# Tuning a nanobody against a SirA-like protein

Our target was a SirA-like protein from Eubacteriales, possibly a single domain of it, and our binder was a nanobody of 123 residues.

Target sequence: MKHNIFDARGRSCPEPVLITKQAVENFKGSSFEVIVDSVVAVENIKRFVKSKGLNIKVIENNEDYNILIQK

Starting nanobody: QVQLVETGGGLVQAGGSLRLSCAASGSISSINIVGWFRQAPGKEREFVATIRWRRAYTYYADSVKGRFTISRDNGKNMVYLQMHSLKPEDTAIYYCAATEGFSLTDPEAFAYWGQGTQVTVSS

The predicted pose of the binder on its target:
């Protein structure tokens, strides 16, 4: 199963959360990823995703964060 | 409407290089991500490389990292795929694609497609 990967790098609040919200609303697989480059964006996405009852895993890759979101 | 036209495909020996070009025209102001996908005979269309239209954020499939480079020319509305160290398994039709959305990898998220250019790598 292919994962969708969405790019939110270089975007300021609230855009990373809005991109994540759109991805959640169009959620067709079991999981997707969002890439951000800000700890603030990670924390805001984490709060949003948990409020929707979804699971989240964050992986740091150099200066980027890959956020895996799954049912 | 966005039109994408690929050029630069051809026949090349293993270990060789090719440079693909994608010319974008039309209502391109709304485009966010442009990239390359490929389809080998009997296989599904697969992600190769994508780049943010406005910023140089790139993303590559694991199978091409270190061998392929995607780039954009700001003044010419062109996207390029520089391919080095080509292998027979790189043989495919290569498509330029664009999206107004945020997906880097899902071909179904890309609304605009070129007609493709054949790349054949002989052993």
């Amino acid at each position: 199963m292919k994962h969708n990967i969405f790019d939110a790098r270089g975007r300021s609040c609230p855009e990373p959360v809005l991109i994540t919200k759109q991805a959640v609303e169009n959620f067709k697989g079991s999981s997707f990823e969002v890439i951000v480059d800000s700890v603030v964006a990670v924390e805001n996405i984490k709060r949003f995703v948990k409020s929707k009852g979804l699971n989240i895993k964050v992986i740091e890759n150099n200066e980027d964060y890959n956020i895996l979101i799954q049912k | 409407q966005v039109q994408l036209v690929e050029t630069g495909g051809g026949l090349v020996q293993a270990g060789g290089s090719l440079r693909l070009s994608c010319a974008a025209s039309g209502s391109i102001s709304s485009i966010n991500i442009v990239g390359w996908f490929r389809q080998a005979p009997g296989k599904e269309r697969e992600f190769v490389a994508t780049i943010r239209w406005r910023r140089a954020y790139t993303y590559y499939a694991d199978s091409v990292k270190g061998r392929f480079t995607i780039s954009r020319d700001n003044g010419k509305n062109m996207v390029y795929l520089q391919m080095h160290s080509l292998k027979p398994e790189d043989t495919a039709i290569y498509y330029c694609a664009a999206t107004e959305g945020f997906s880097l990898t899902d071909p179904e998220a890309f609304a605009y497609w070129g007609q493709g250019t054949q790349v054949t790598v002989s052993s």

All the structures and binding outcomes we will look at were computed rather than measured. Residues are numbered sequentially along each chain, without an antibody numbering scheme.

The site centred on a target strand, I5 to D7, and the loops flanking it. The nanobody's CDR3 lay along that strand, with F102 and L104 forming backbone hydrogen bonds to it. CDR2 met the target's D7, R9, G10, I5 and I35, while N32 of CDR1 reached the target's R11. Every mutation was on the nanobody, and each candidate was compared with the reference, the best design up to that point.

## 1. Y57S and L104I

Together, Y57S and L104I gave a far poorer predicted binder. In the reference, Y57 rested on the target's R9 and G10, while L104 paired its backbone with I5 and touched D7. The candidate had no reliable docked structure, so we could not see which contacts suffered.

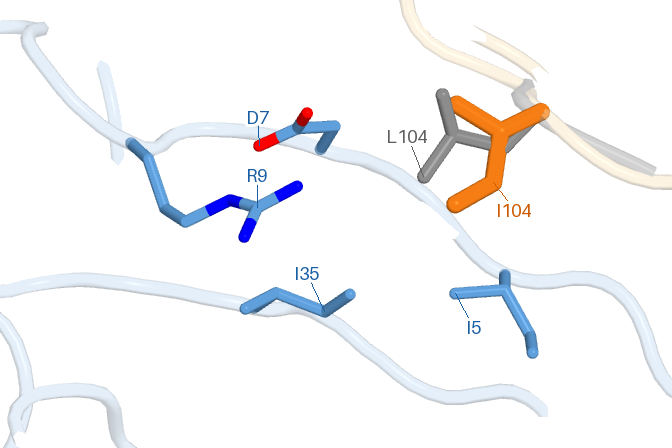
L104I near target I5, D7, R9 and I35, with the old side chain gray, the new one orange and target residues blue. These views use one predicted model apiece and draw its polar contacts as dashes; the text follows the consensus of the predictions, so the two can differ.

## 2. S103L

The predicted effect of S103L was negative. Serine had hydrogen-bonded to the target's N4 and touched F6. Leucine lay against N4, I5 and F6 but could not make that bond, and the nanobody's T105 lost its bond to the I5 backbone. Leucine's shape may have disturbed the fit along the strand.

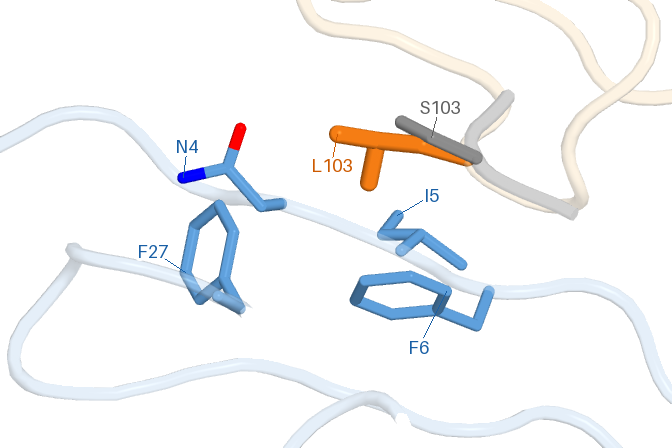
S103L beside target N4, I5, F6 and F27.

## 3. Y57Q and Y59M

With Y57Q and Y59M, the candidate was a much poorer predicted binder, and its placement was uncertain. These CDR2 tyrosines had covered the target's R9 and G10, and I5 and I35, respectively. Flexible chains may have been poor substitutes for flat rings, though neither mutation was isolated.

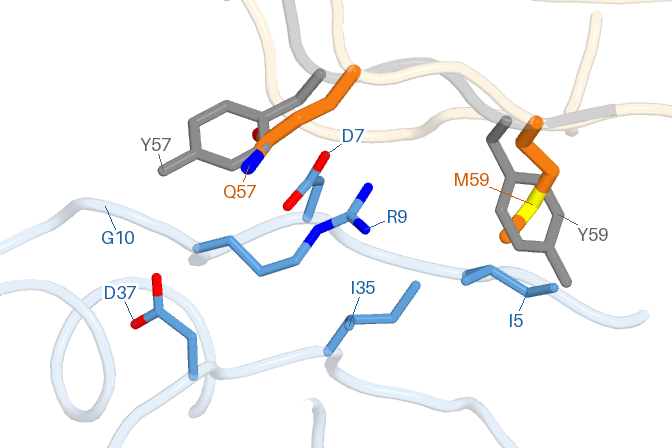
Y57Q and Y59M with target I5, R9, G10, I35 and D37.

## 4. N32D and Y57Q

Pairing N32D with Y57Q had a strongly negative predicted effect. N32 had hydrogen-bonded to the target's R11, which an aspartate could in principle attract. No dependable complex emerged to show this, and the ring over R9 and G10 was again missing.

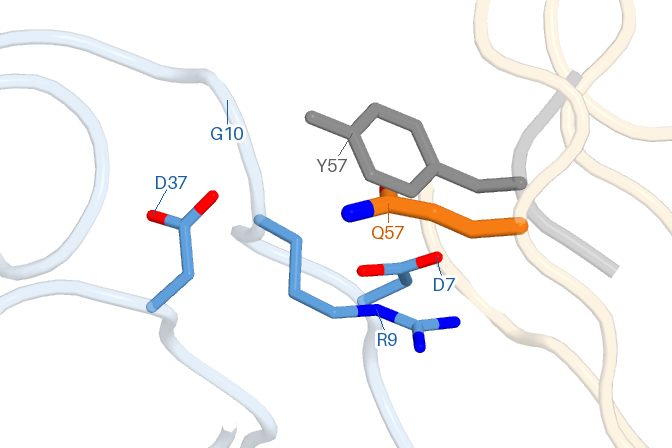
Y57Q near target D7, R9, G10 and D37.

## 5. R52H and Y59I

R52H and Y59I made a far poorer predicted binder, with no trustworthy binding position. R52 had formed a salt bridge with the target's D7 and a hydrogen bond to the R9 backbone. Histidine, shorter and mostly neutral, was unlikely to supply both, while isoleucine removed the ring over I5 and I35.

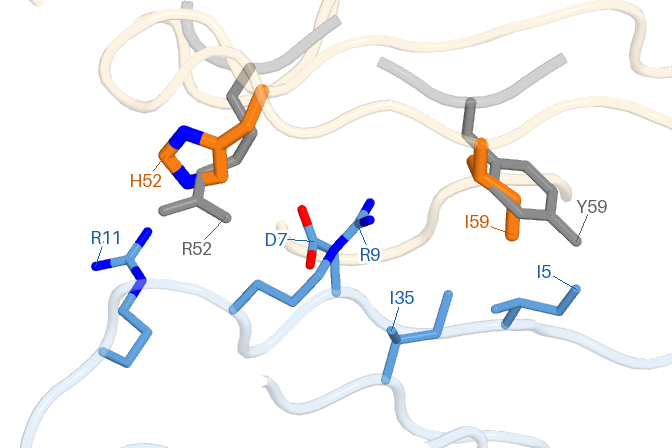
R52H and Y59I with target I5, D7, R9, R11 and I35.

## 6. F102L and L104F

For F102L with L104F, the predicted effect was sharply negative. F102 had nestled against the target's F6, R11 and I19, and L104 against D7. The swap kept both positions hydrophobic, yet docking became unreliable, suggesting that shape mattered along this strand.

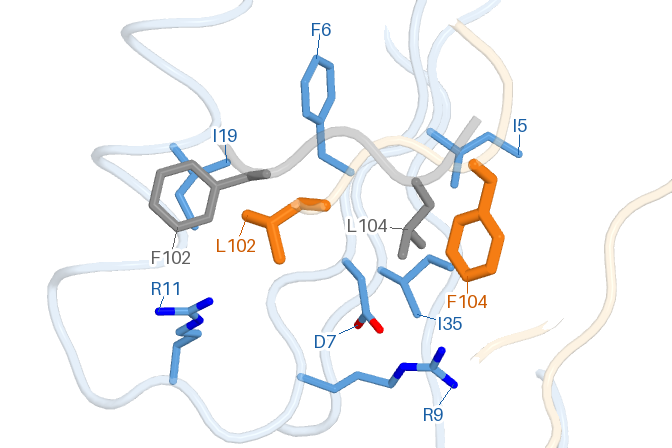
F102L and L104F among target I5, F6, D7, R11 and I19.

## 7. N32Y and Y59M

The candidate carrying N32Y and Y59M was a much poorer predicted binder. A bulky ring replaced the small amide bonded to the target's R11, and methionine replaced the ring on I5 and I35. Without a credible complex, we could not apportion the loss.

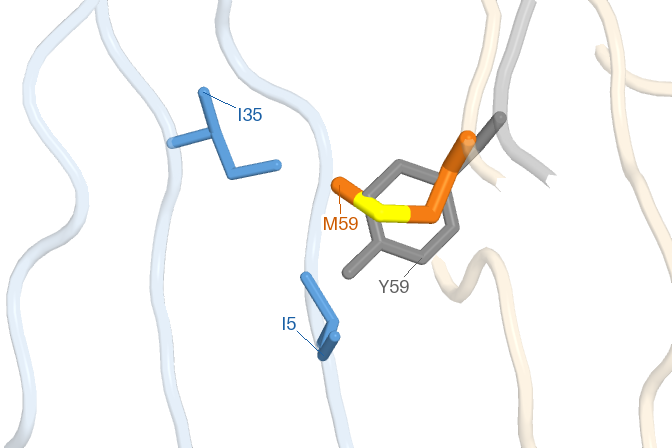
Y59M beside target I5 and I35.

## 8. F102D

F102D produced a better predicted binder and became the reference. Phenylalanine had packed against the target's F6, R11 and I19. Aspartate gave up F6 but kept I19 and the backbone bond to D7, and it formed a salt bridge with R11. That charge pairing probably outweighed the loss of the ring and of the bond from the nanobody's N32 to R11.

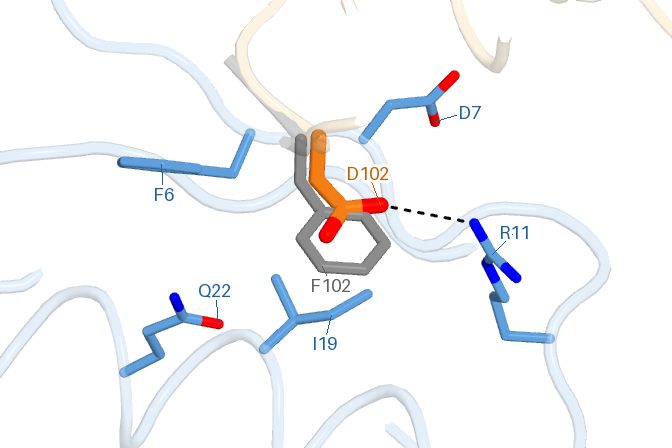
F102D with target F6, D7, R11 and I19.

## 9. R52E and S103E

The predicted effect of R52E with S103E was heavily negative, leaving no convincing docked structure. Reversing the charge at 52 would set an acid against the target's D7, where the salt bridge had been. The second glutamate replaced a serine touching the hydrophobic F6, so either could have contributed.

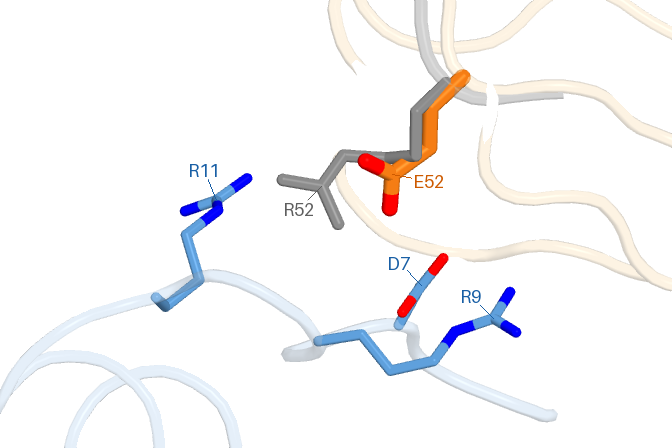
R52E near target D7, R9 and R11.

## 10. R55L and T105N

R55L and T105N had a positive predicted effect, and both were carried forward. R55 had only grazed the target's G10, and leucine grazed R9 and G10. Asparagine kept threonine's hydrogen bonds to the H3 and I5 backbone, along with its packing on I5. Removing a positive charge near R9 may have helped, but the contacts offered no clear explanation.

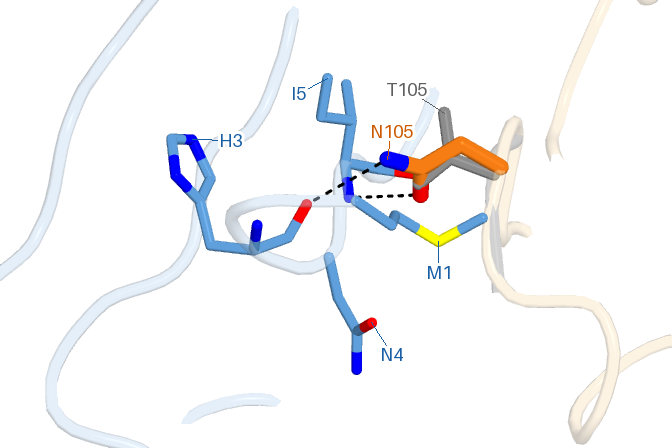
T105N alongside target H3, N4 and I5.

## 11. L55V

L55V left predicted binding essentially unchanged, so leucine stayed. The shorter valine lost the faint touch on the target's R9 and G10, while elsewhere the nanobody's E108 gained a salt bridge with K28. Position 55 appeared to contribute little packing.

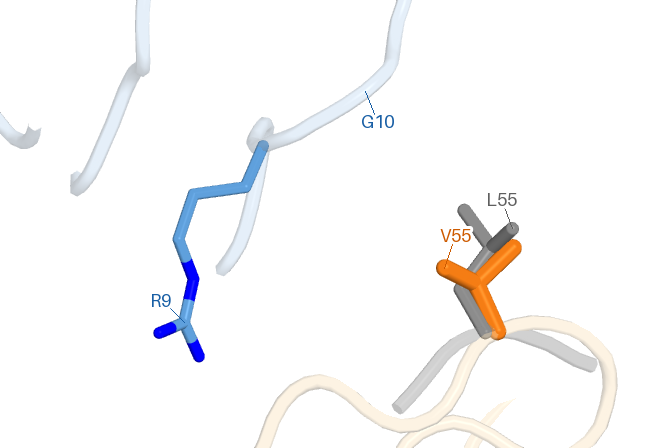
L55V near target R9 and G10.

## 12. Y57S

On its own, Y57S gave a far poorer predicted binder. In this reference, tyrosine covered the target's R9 and G10 and hydrogen-bonded to D37. Serine merely brushed D7 and R9. It had a hydroxyl too, but apparently lacked the reach and surface to engage this loop.

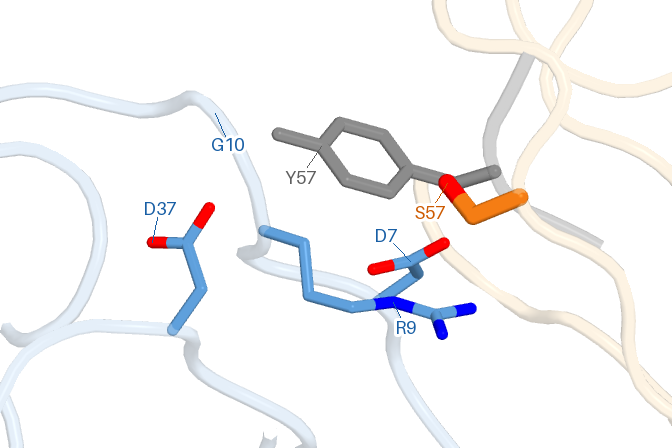
Y57S with target D7, R9, G10 and D37.

## 13. D102Y and S103I

D102Y with S103I made a better predicted binder, which became the reference. Tyrosine traded the salt bridge for packing on the target's R11 and a hydrogen bond to E15, keeping I19 and the D7 backbone bond. Isoleucine touched N4 as well as F6, and the nanobody's N32 regained its bond to R11.

Unlike leucine earlier, isoleucine branches close to the backbone, which tends to suit an extended chain. Still, the gain belonged to the pair.

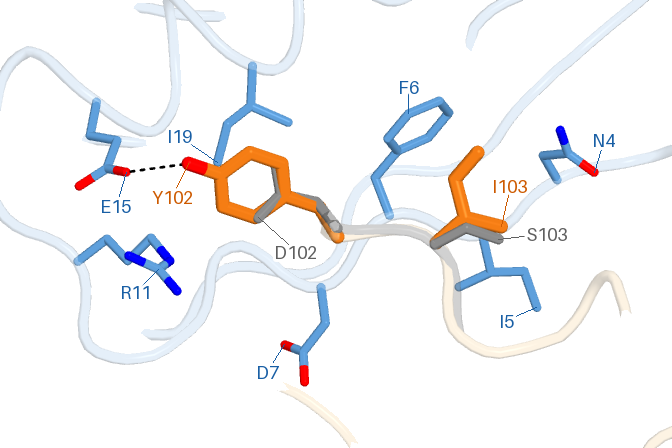
D102Y and S103I with target N4, F6, D7, R11, E15 and I19.

## 14. I33H and L104F

Combining I33H and L104F had a strongly negative predicted effect. Histidine hydrogen-bonded to the target's D7, which isoleucine had hardly reached, and phenylalanine added I35 to leucine's contacts. The nanobody's Y57, meanwhile, stopped packing on D37. The added contacts did not explain the decline, though crowding around D7 was a possibility.

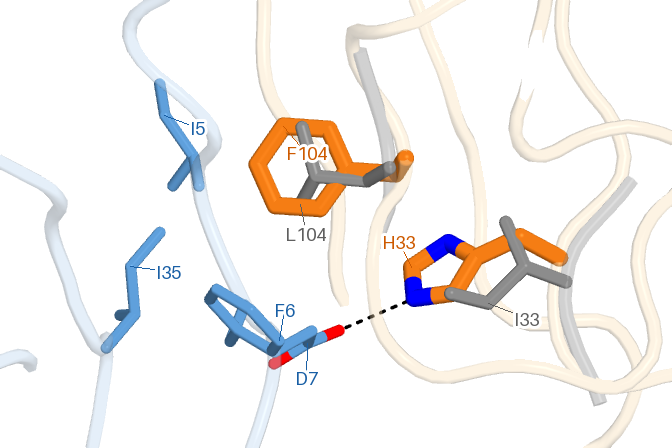
I33H and L104F near target I5, F6, D7 and I35.

## 15. Y57L and Y102H

The predicted effect of Y57L with Y102H was neutral, and the reference stood. Leucine held only the target's R9, losing G10 and D37. Histidine kept I19 and the D7 backbone bond but lost R11 and E15. Why these losses cost so little was unclear, but neither tyrosine's hydrogen bond seemed indispensable.

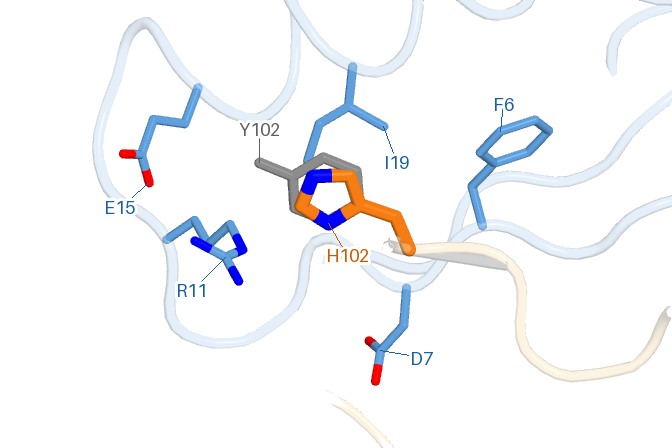
Y102H with target D7, R11, E15 and I19.

## 16. I103T and D106Y

I103T and D106Y yielded a much poorer predicted binder. Threonine hydrogen-bonded to the target's N4 but gave up isoleucine's packing on N4 and F6. Tyrosine lay against N4, abandoning aspartate's salt bridge with K2, and the nanobody's E108 lost its bridge to K2 too. Both the hydrophobic and the charged losses may have counted.

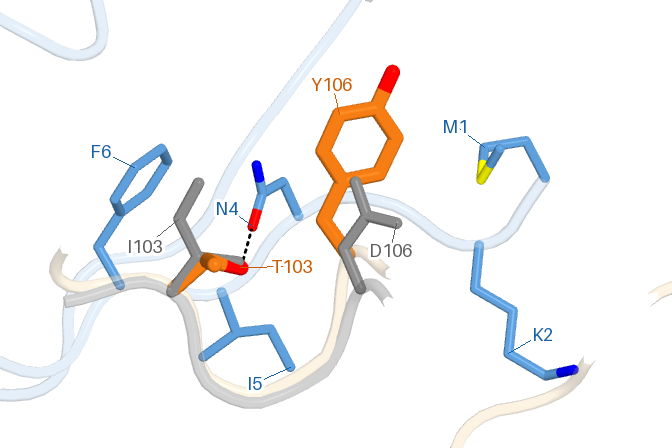
I103T and D106Y beside target K2, N4 and F6.

## 17. I33F and Y102K

With I33F and Y102K, the predicted effect was severely negative. Phenylalanine pressed on the target's D7, where isoleucine had scarcely touched. Lysine reached F6 and Q22, but tyrosine's contacts with R11, E15 and I19 vanished, as did the backbone bond to D7. Repulsion from R11 may have displaced the lysine, although bulk at 33 was also suspect.

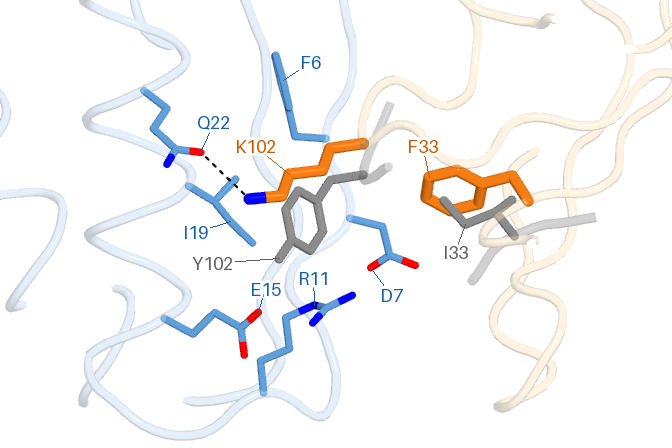
I33F and Y102K among target F6, D7, R11, E15, I19 and Q22.

## 18. R52W and N105F

The R52W and N105F candidate was a far poorer predicted binder that could not be docked with confidence. Tryptophan could not replace the salt bridge to the target's D7, and phenylalanine had no polar side-chain group to offer the H3 and I5 backbone. Either mismatch might have been enough.

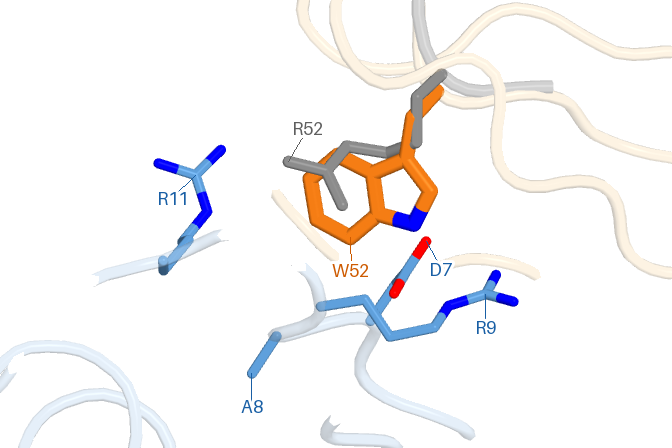
R52W, laid onto the reference's pose, near target D7, A8, R9 and R11.

## 19. Y57L and I103S

Y57L with I103S had a large negative predicted effect. Leucine again held only the target's R9. Serine kept F6 but lost isoleucine's contact with N4, and the nanobody's D106 shifted its packing from K2 to N4. Since Y57L had been tolerated alongside Y102H, this hinted that I103 mattered, though the different partner mutations left room for doubt.

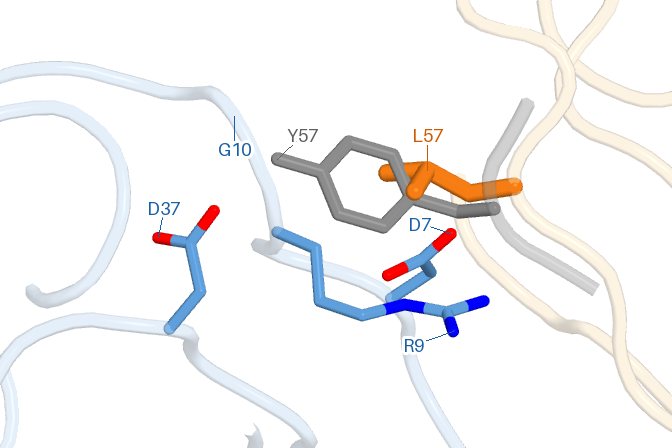
Y57L beside target R9, G10 and D37.

## What the target wants from a binder

The best design was candidate 13, carrying R55L, F102Y, S103I and T105N. It was a far better predicted binder than the starting nanobody, with a confidently modelled interface.

Final nanobody: QVQLVETGGGLVQAGGSLRLSCAASGSISSINIVGWFRQAPGKEREFVATIRWRLAYTYYADSVKGRFTISRDNGKNMVYLQMHSLKPEDTAIYYCAATEGYILNDPEAFAYWGQGTQVTVSS

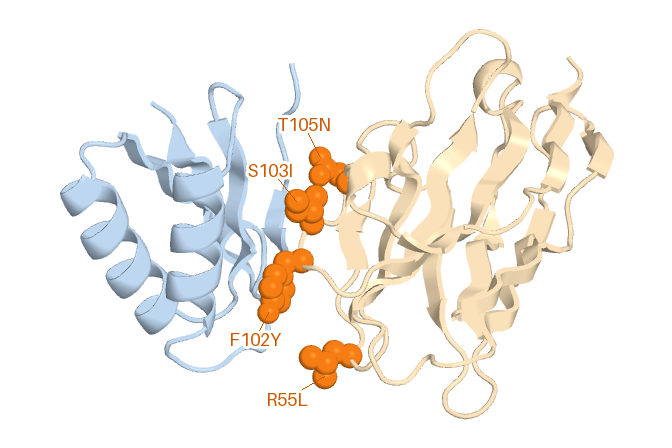
The whole final complex, with the target pale blue, the nanobody pale orange and side chains that differ from the start as orange spheres.

The predictions favored a CDR3 that paired with the target's strand through the backbone at 102 and 104. At 102, they supported an aspartate facing the target's R11 or a tyrosine spanning R11, I19 and E15, with histidine tolerated in one pairing. The best design followed this with isoleucine at 103 against the target's N4 and F6, leucine at 104, a small polar side chain at 105 for the H3 and I5 backbone, and acids at 106 and 108 facing K2.

In CDR2, the predictions favored keeping arginine at 52 for the target's D7, tyrosine at 59 over I5 and I35, and a substantial side chain at 57 against R9, with tyrosine the safest choice. Position 55 accepted leucine or valine.

They argued against serine at 57 and leucine at 103. Less certainly, because these mutations came in pairs, they discouraged replacing R52 or Y59, placing lysine at 102, and adding rings at 33 or 104 near the target's D7. Extra contacts alone did not make a better predicted binder.